Designing a nanobody against a plant peptidyl-prolyl cis-trans isomerase

The nanobody covers a surface made mostly of loops, with a short helical stretch and part of a strand. On this face of the target, a peptidyl-prolyl cis-trans isomerase from flowering plants, positively charged lysines and arginines lie alongside serines and hydrophobic side chains. All structures and binding effects described here come from computation, not from experiment.

Target sequence: MTSSSSRSSSGGEKVTASHILIKHQGSRRKASWKDPEGHVISNTTKDAAVSQLKSLREDIVSGKAKFEDVAATHSDCSSAKRGGDLGPFGKGQMQKPFEEATYALKVGEISDIVETDSGVHIIKRTA

Starting nanobody: EVQLVESGGGVVQPGGSLRLSCVASRILVDESIMAWYRQTPGNQRDWLATIGIAGTTTYADSVKGRFTVSRDNAKNTVYLQMNSLRPEDTALYYCRDYFGGYWGQGTLVTVSS

Modelled complex:
Amino acid sequence: MTSSSSRSSSGGEKVTASHILIKHQGSRRKASWKDPEGHVISNTTKDAAVSQLKSLREDIVSGKAKFEDVAATHSDCSSAKRGGDLGPFGKGQMQKPFEEATYALKVGEISDIVETDSGVHIIKRTA
Amino acid sequence: EVQLVESGGGVVQPGGSLRLSCVASRILVDESIMAWYRQTPGNQRDWLATIGIAGTTTYADSVKGRFTVSRDNAKNTVYLQMNSLRPEDTALYYCRDYFGGYWGQGTLVTVSS
């Protein structure tokens, strides 16, 4: 299987990252692979989603849980199937707050909470 | 269960057009990077076009200017508009959810005189 275009001229250098997305009642799309009817999402406040994700982040950073396992269980993104792995991407492909946060990370670094229209994220830059 | 179902393939003469559709279930097409690939027998799948979450599109050189990827979020559908088709465009065409790694079953496009 061929990867996406090898040209990097339009978006600069690509990054590789993983993330965990927690949706809430303010999310643009109040459904996901694990909550297709959106019942949990529609009853989750943004503050509750942020609190949950901060707790999950603490578990990851402290070594109590692996990022990939937490993503597989808790993330509302389809990348949960791949442990949160988004693969390589360039500029213009993600929502702007997500893109900016990812490009600001050093390889190996996990972001603070990042808000987008999709919900709240933590991002791990892997390359 | 997550499914991607492609449709719209068929037989068309060189210079003709087709529009392919990819309907998704249990994932949202505007919350992943969605892509189109194609495959000929005995070869790897070749990337053709990508539409990002923010709507930015990119294309392989072989199809740029002839193919257009788009989506309809309300119908949870990604499209590939294929114009100026050539015999070398004959292939099985696949939709992919890049984040989840899901593939559809494919839809066959045959370009022959």
């Amino acid at each position: 299987m061929t990867s996406s275009s090898s040209r990097s001229s339009s978006g600069g250098e690509k990054v590789t990252a993983s993330h965990i997305l927690i949706k809430h009642q303010g999310s643009r799309r109040k459904a996901s692979w694990k909550d297709p009817e959106g019942h949990v999402i529609s009853n989750t406040t943004k503050d509750a989603a942020v609190s949950q994700l901060k707790s999950l982040r603490e578990d990851i950073v402290s070594g109590k849980a692996k990022f990939e396992d937490v993503a597989a269980t808790h993330s509302d993104c389809s990348s949960a199937k791949r442990g949160g792995d988004l693969g390589p991407f360039g500029k213009g492909q993600m929502q702007k707050p997500f893109e900016e946060a990812t490009y600001a990370l050093k390889v190996g670094e996990i972001s603070d909470i990042v808000e987008t229209d999709s919900g709240v994220h933590i991002i791990k830059r892997t390359a | 269960e997550v499914q991607l179902v492609e449709s719209g393939g068929g037989v068309v003469q060189p210079g003709g057009s087709l529009r392919l559709s990819c309907v998704a279930s249990r994932i949202l097409v505007d919350e992943s990077i969605m892509a189109w690939y194609r495959q000929t027998p005995g070869n790897q799948r070749d990337w053709l076009a990508t539409i990002g979450i923010a709507g930015t599109t990119t294309y392989a050189d072989s199809v740029k200017g002839r193919f257009t990827v788009s989506r309809d979020n309300a119908k949870n559908t990604v499209y590939l508009q294929m114009n100026s088709l050539r015999p070398e465009d004959t292939a099985l065409y696949y939709c992919r959810d890049y984040f989840g790694g899901y593939w559809g079953q494919g839809t066959l496009v045959t370009v022959s005189s």

Residues are numbered sequentially along each chain, not by an antibody scheme. Substitutions are always in the binder, whose binding loops are CDR1, CDR2 and CDR3. Each mutant is made from and compared with the current lead, initially the starting nanobody.

1. What happens when Gly100, in CDR3, changes to Val? Prediction: the mutant is disfavored by the calculation. Glycine's backbone hydrogen bond to target Ser78 gives way to side-chain packing. The binder also loses the hydrogen bond from Asp97 to that serine, one from Arg26 to target Trp33, and the salt bridge from Glu31 to target Arg28. A branched side chain may crowd the target's helix.

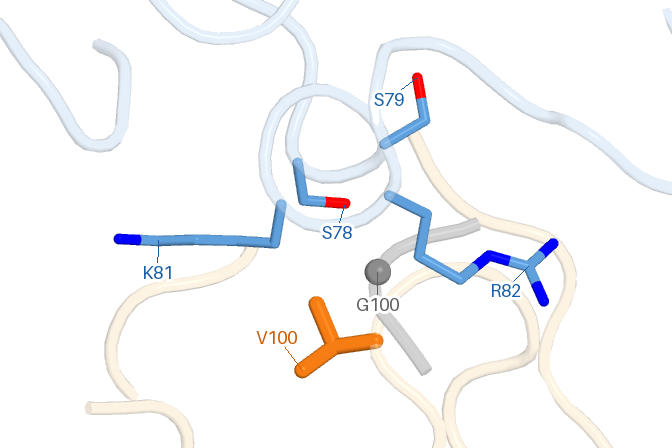
Gly100 to Val beside target Ser78, Ser79, Lys81 and Arg82, with the old side chain gray, the new one orange and target residues blue. These views use one predicted model apiece and draw its polar contacts as dashes; the text counts only contacts that most of the models share.

2. How does Tyr98 to Leu, also in CDR3, fare? Prediction: it stabilizes the modelled complex. Both residues make the same backbone hydrogen bond to target Arg82, so the contacts do not explain the gain. This mutant becomes the current lead.

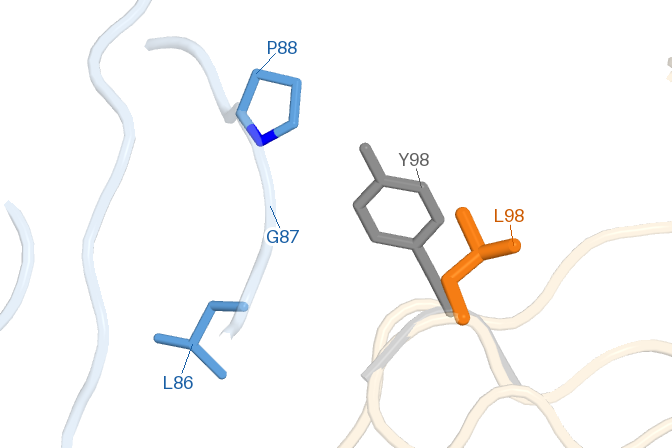
Tyr98 to Leu, with target Leu86, Gly87 and Pro88.

3. What does Asp30 to Asn do in CDR1? Prediction: the calculation strongly disfavors it. Aspartate forms salt bridges with target Arg28 and Arg29, plus a backbone hydrogen bond to the former. With asparagine, the nanobody cannot be placed reliably. The two side chains are similar in shape, which points to the negative charge as the important feature.

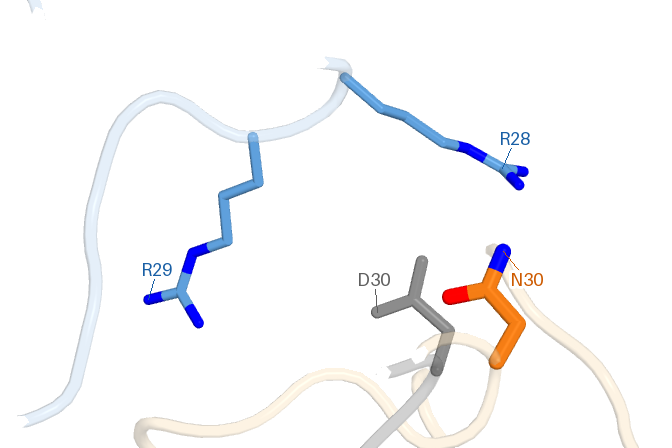
Asp30 to Asn, with target Arg28 and Arg29.

4. What follows from Leu28 to Phe in CDR1? Prediction: the calculation favors it. Leucine packs against target Arg29, while phenylalanine reaches target Ala31 as well. The broader ring plausibly covers this loop better, although binder Ile27 loses contact with target Ser78 and binder Glu31 loses its salt bridge to target Arg28. The current lead now carries Phe28 and Leu98.

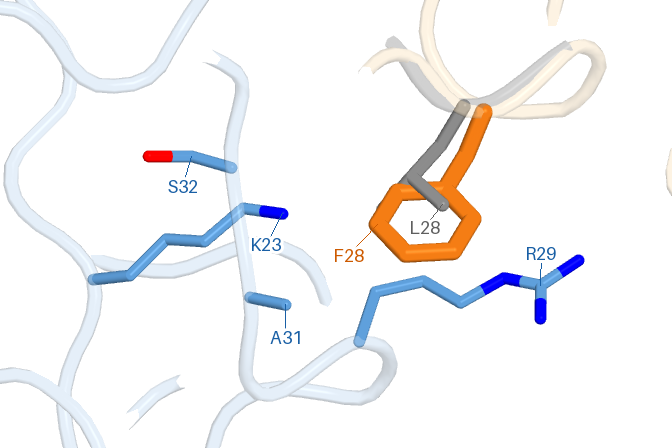
Leu28 to Phe, with target Lys23, Arg29, Ala31 and Ser32.

5. How does the complex respond to Glu31 to Ile in CDR1? Prediction: a large destabilization is expected. Glutamate pairs with target Lys23 and rests against target Arg29, whereas the isoleucine mutant finds no dependable binding position. A hydrophobic side chain probably leaves this positive patch without a partner it needs.

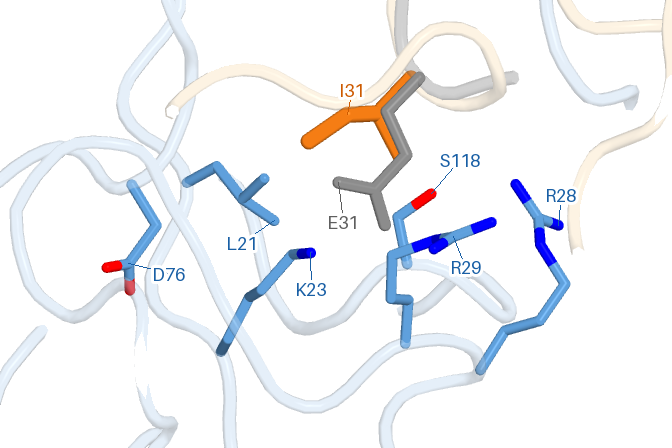
Glu31 to Ile, with target Leu21, Lys23, Arg28, Arg29, Asp76 and Ser118.

6. What is the effect of Leu98 to Ile in CDR3? Prediction: the calculation is essentially indifferent. The backbone hydrogen bond to target Arg82 persists, and moving the side chain's branch point seems to matter little. The current lead keeps Leu98.

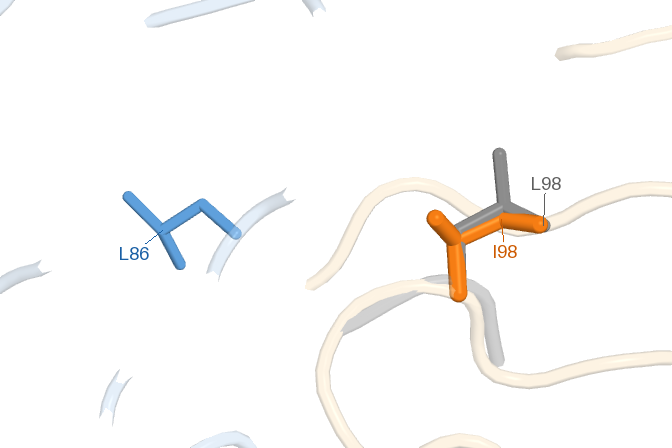
Leu98 to Ile, with target Leu86.

7. Where does Glu31 to Asp leave the design? Prediction: computed stability is about the same. The shorter acid retains the salt bridge to target Lys23 and the packing on target Arg29, and adds a bridge to target Arg28. Binder Phe28 also gains contact with target Ser32. These additions bring no clear benefit, suggesting that either acid meets the need. Glu31 stays.

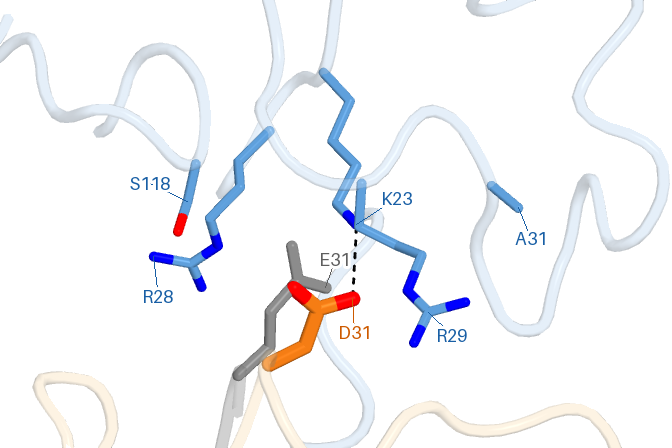
Glu31 to Asp, with target Lys23, Arg28, Arg29, Ala31 and Ser118.

8. What comes of Phe99 to Tyr in CDR3? Prediction: it greatly destabilizes the modelled complex. Both rings pack among target Cys77, Ser79, Leu86 and Met94, and both residues hydrogen-bond through their backbone to target Arg82. The contacts alone do not account for the drop, but the added hydroxyl may be costly to bury in a snug, largely hydrophobic pocket.

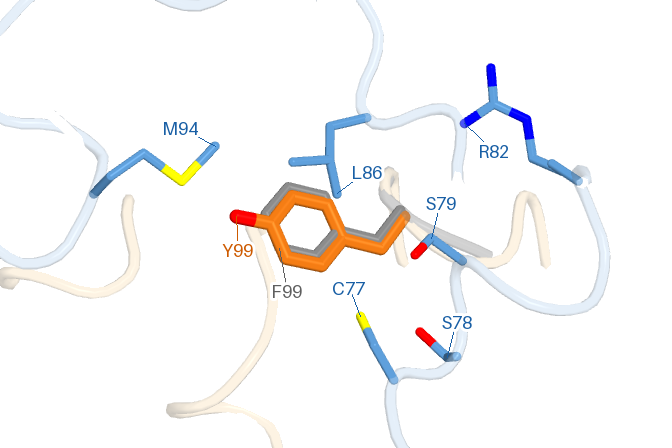
Phe99 to Tyr, with target Cys77, Ser78, Ser79, Arg82, Leu86 and Met94.

9. How about Phe99 to Arg? Prediction: this mutant is heavily disfavored by the calculation. The ring that packs against target Leu86 and Met94 is gone, and no convincing arrangement of the complex emerges. A flexible, positively charged side chain is likely a poor match for such nonpolar neighbors.

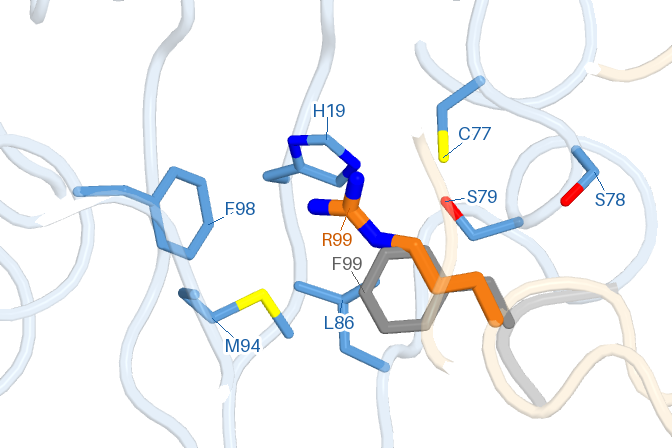
Phe99 to Arg, with target His19, Cys77, Ser78, Ser79, Leu86, Met94 and Phe98.

10. What does the calculation make of Gly100 to Thr in CDR3? Prediction: the substitution is disfavored. Threonine presses against target Ser78 and Lys81 but lacks glycine's backbone hydrogen bond to the serine. Elsewhere, binder Glu31 gains a salt bridge to target Arg29, and binder Tyr102 a hydrogen bond to target Lys81. However, binder Arg26 loses its backbone pairing with target Trp33 and its packing on target Pro36, while binder Phe28 leaves target Ala31. As with valine, bulk may be the problem.

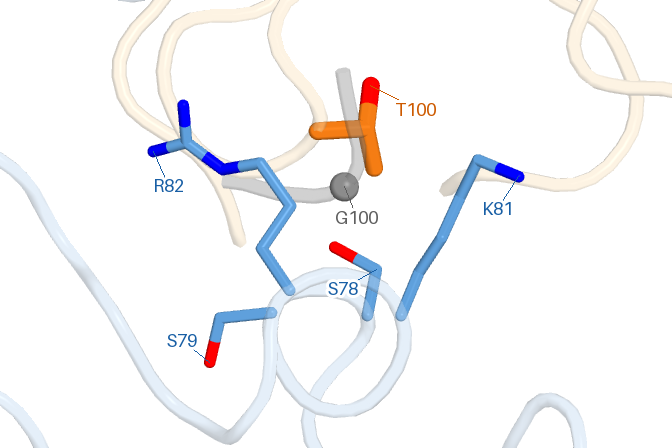
Gly100 to Thr, with target Ser78, Ser79, Lys81 and Arg82.

11. How does Glu31 to Tyr affect binding? Prediction: it is expected to destabilize the complex severely. Tyrosine packs against target Leu21, Lys23, Arg28, Arg29 and Ser118, hydrogen-bonding to the backbone of the last two. Binder Ala54 also gains a backbone hydrogen bond to target Gln93. Yet the salt bridge to target Lys23 is lost. Together with the isoleucine and aspartate mutants, this suggests that charge matters more here than extensive contact.

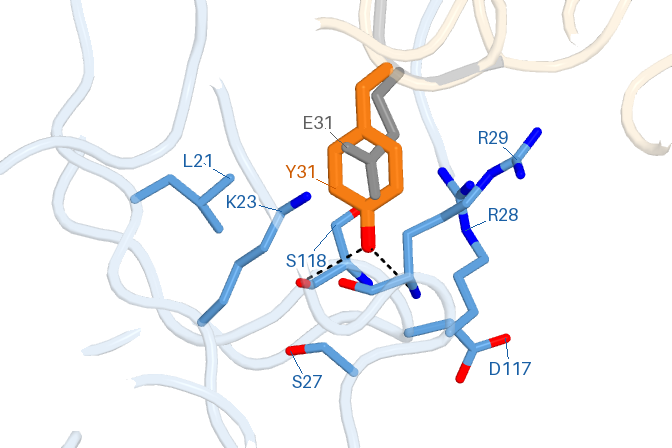
Glu31 to Tyr, with target Leu21, Lys23, Ser27, Arg28, Arg29, Asp117 and Ser118.

12. What results from Phe28 to Tyr in CDR1? Prediction: the calculation shows no clear preference. Either ring lies against target Arg29 and Ala31. Unlike the pocket around binder position 99, this site seems to accommodate a hydroxyl, perhaps because it can face water. The current lead retains Phe28.

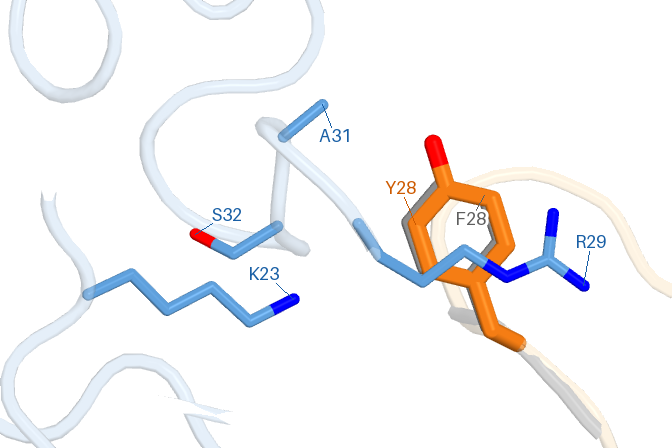
Phe28 to Tyr, with target Lys23, Arg29, Ala31 and Ser32.

13. What happens with Asp97 to Thr in CDR3? Prediction: the computed complex is far less stable. Aspartate hydrogen-bonds to target Ser78, but threonine makes no lasting contact and the nanobody shifts. Binder Ala54 picks up packing on target Gln95, while binder Arg26 loses its backbone pairing with target Trp33 and its contact with target Pro36. Binder Glu31 also stops packing on target Arg29. The aspartate may therefore help orient the whole nanobody.

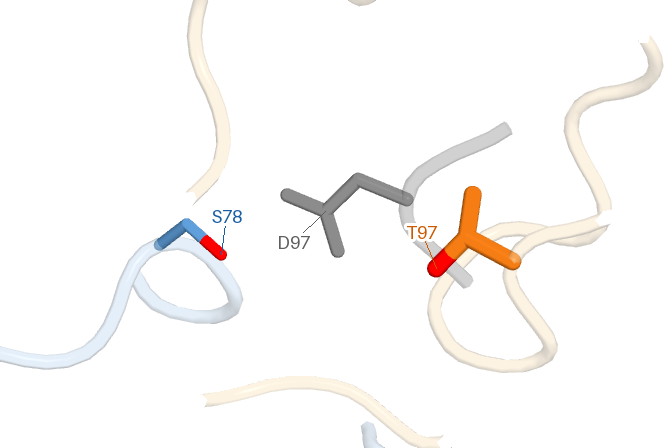
Asp97 to Thr, with target Ser78.

14. How does Gly100 to Ala compare with the current lead? Prediction: the calculation disfavors it. Alanine touches target Ser78 and Lys81, but the backbone hydrogen bond to the serine disappears, as does the one from binder Phe99 to target Arg82. Even a methyl group seems too much, perhaps because glycine allows a closer approach or a backbone shape that other residues resist.

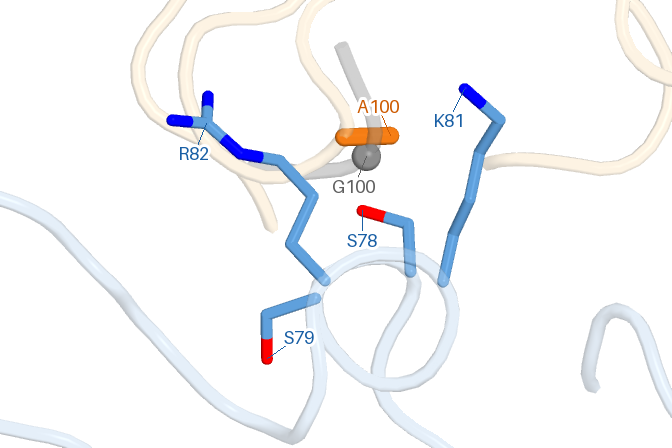
Gly100 to Ala, with target Ser78, Ser79, Lys81 and Arg82.

15. What does Thr56 to Ser do in CDR2? Prediction: modelled stability hardly changes. Serine keeps the hydrogen bond to the backbone of target Gly92 but gives up the packing against it. Threonine's methyl group thus appears dispensable. Thr56 remains in the current lead.

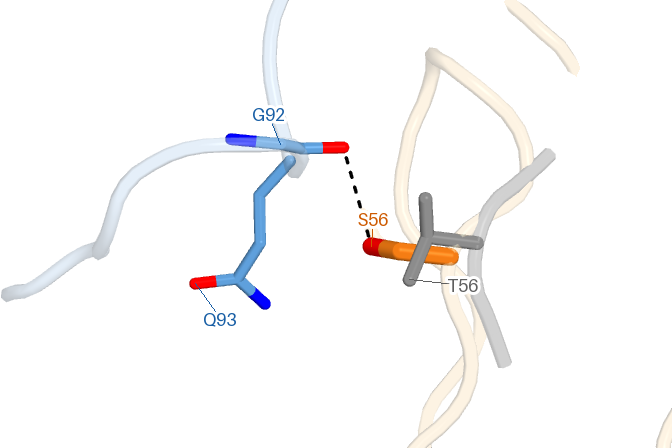
Thr56 to Ser, with target Gly92 and Gln93.

16. What is the effect of Phe99 to Leu in CDR3? Prediction: it is expected to destabilize the complex, though less than tyrosine or arginine. Leucine preserves the backbone hydrogen bond to target Arg82 and the packing on target Leu86, but no longer reaches target Cys77, Ser79 or Met94. It probably has suitable chemistry without the size to fill the pocket.

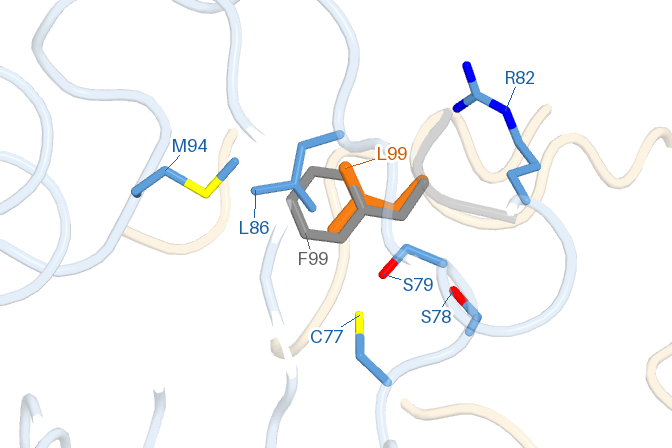
Phe99 to Leu, with target Cys77, Ser78, Ser79, Arg82, Leu86 and Met94.

17. How does Ala54 to Gly fare in CDR2? Prediction: it is neither favored nor disfavored to any clear degree. Alanine only grazes target Gly92, Gln93 and Met94, and glycine just brushes the glutamine, so there seems little to lose. Ala54 is kept.

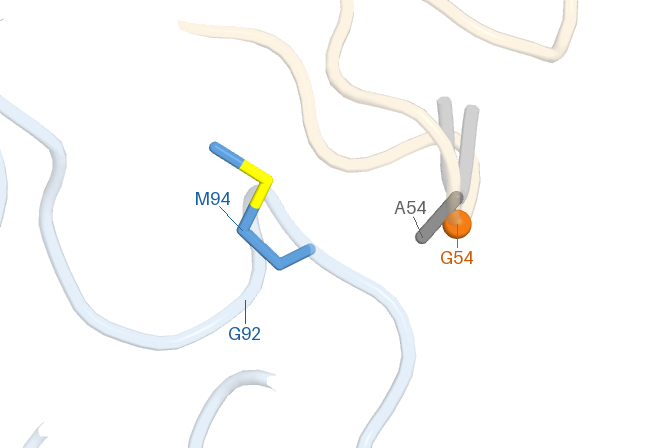
Ala54 to Gly, with target Gly92 and Met94.

The best design overall carries Tyr98 to Leu and Leu28 to Phe. The calculation favors it strongly over the starting nanobody and models its interface with confidence.

Final nanobody: EVQLVESGGGVVQPGGSLRLSCVASRIFVDESIMAWYRQTPGNQRDWLATIGIAGTTTYADSVKGRFTVSRDNAKNTVYLQMNSLRPEDTALYYCRDLFGGYWGQGTLVTVSS

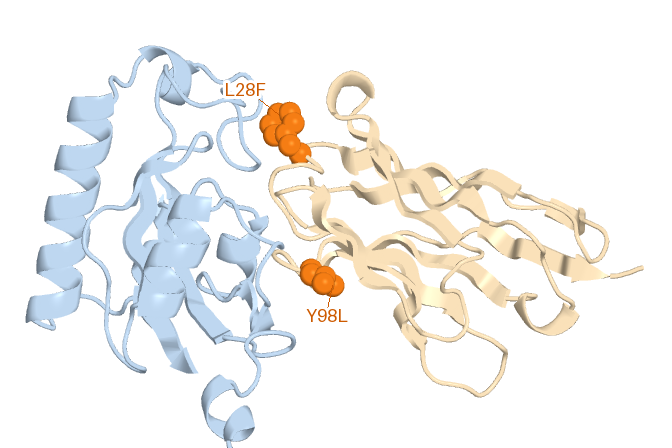
The whole final complex, with the target pale blue, the binder pale orange and the changed side chains, Phe28 and Leu98, as orange spheres.

Against the positive patch of target Lys23, Arg28 and Arg29, the predictions favor acids in CDR1: Asp at binder position 30, and Glu or Asp at 31. Beside them, they favor an aromatic ring, Phe or Tyr, at 28. In CDR3, they favor Phe at 99 for the pocket lined by target Cys77, Ser79, Leu86 and Met94, with Asp at 97 and Gly at 100 hydrogen-bonding to target Ser78. Leu or Ile suits position 98.

In CDR2, binder position 56 accepts Thr or Ser, and 54 accepts Ala or Gly. Binder Arg26 and Ile53 add backbone hydrogen bonds to target Trp33 and Gln93, respectively, though neither is varied here. The predictions advise against removing the charge at binder positions 30, 31 or 97, adding a side chain at 100, or giving 99 a smaller, more polar or charged residue, even when the substitution brings new contacts.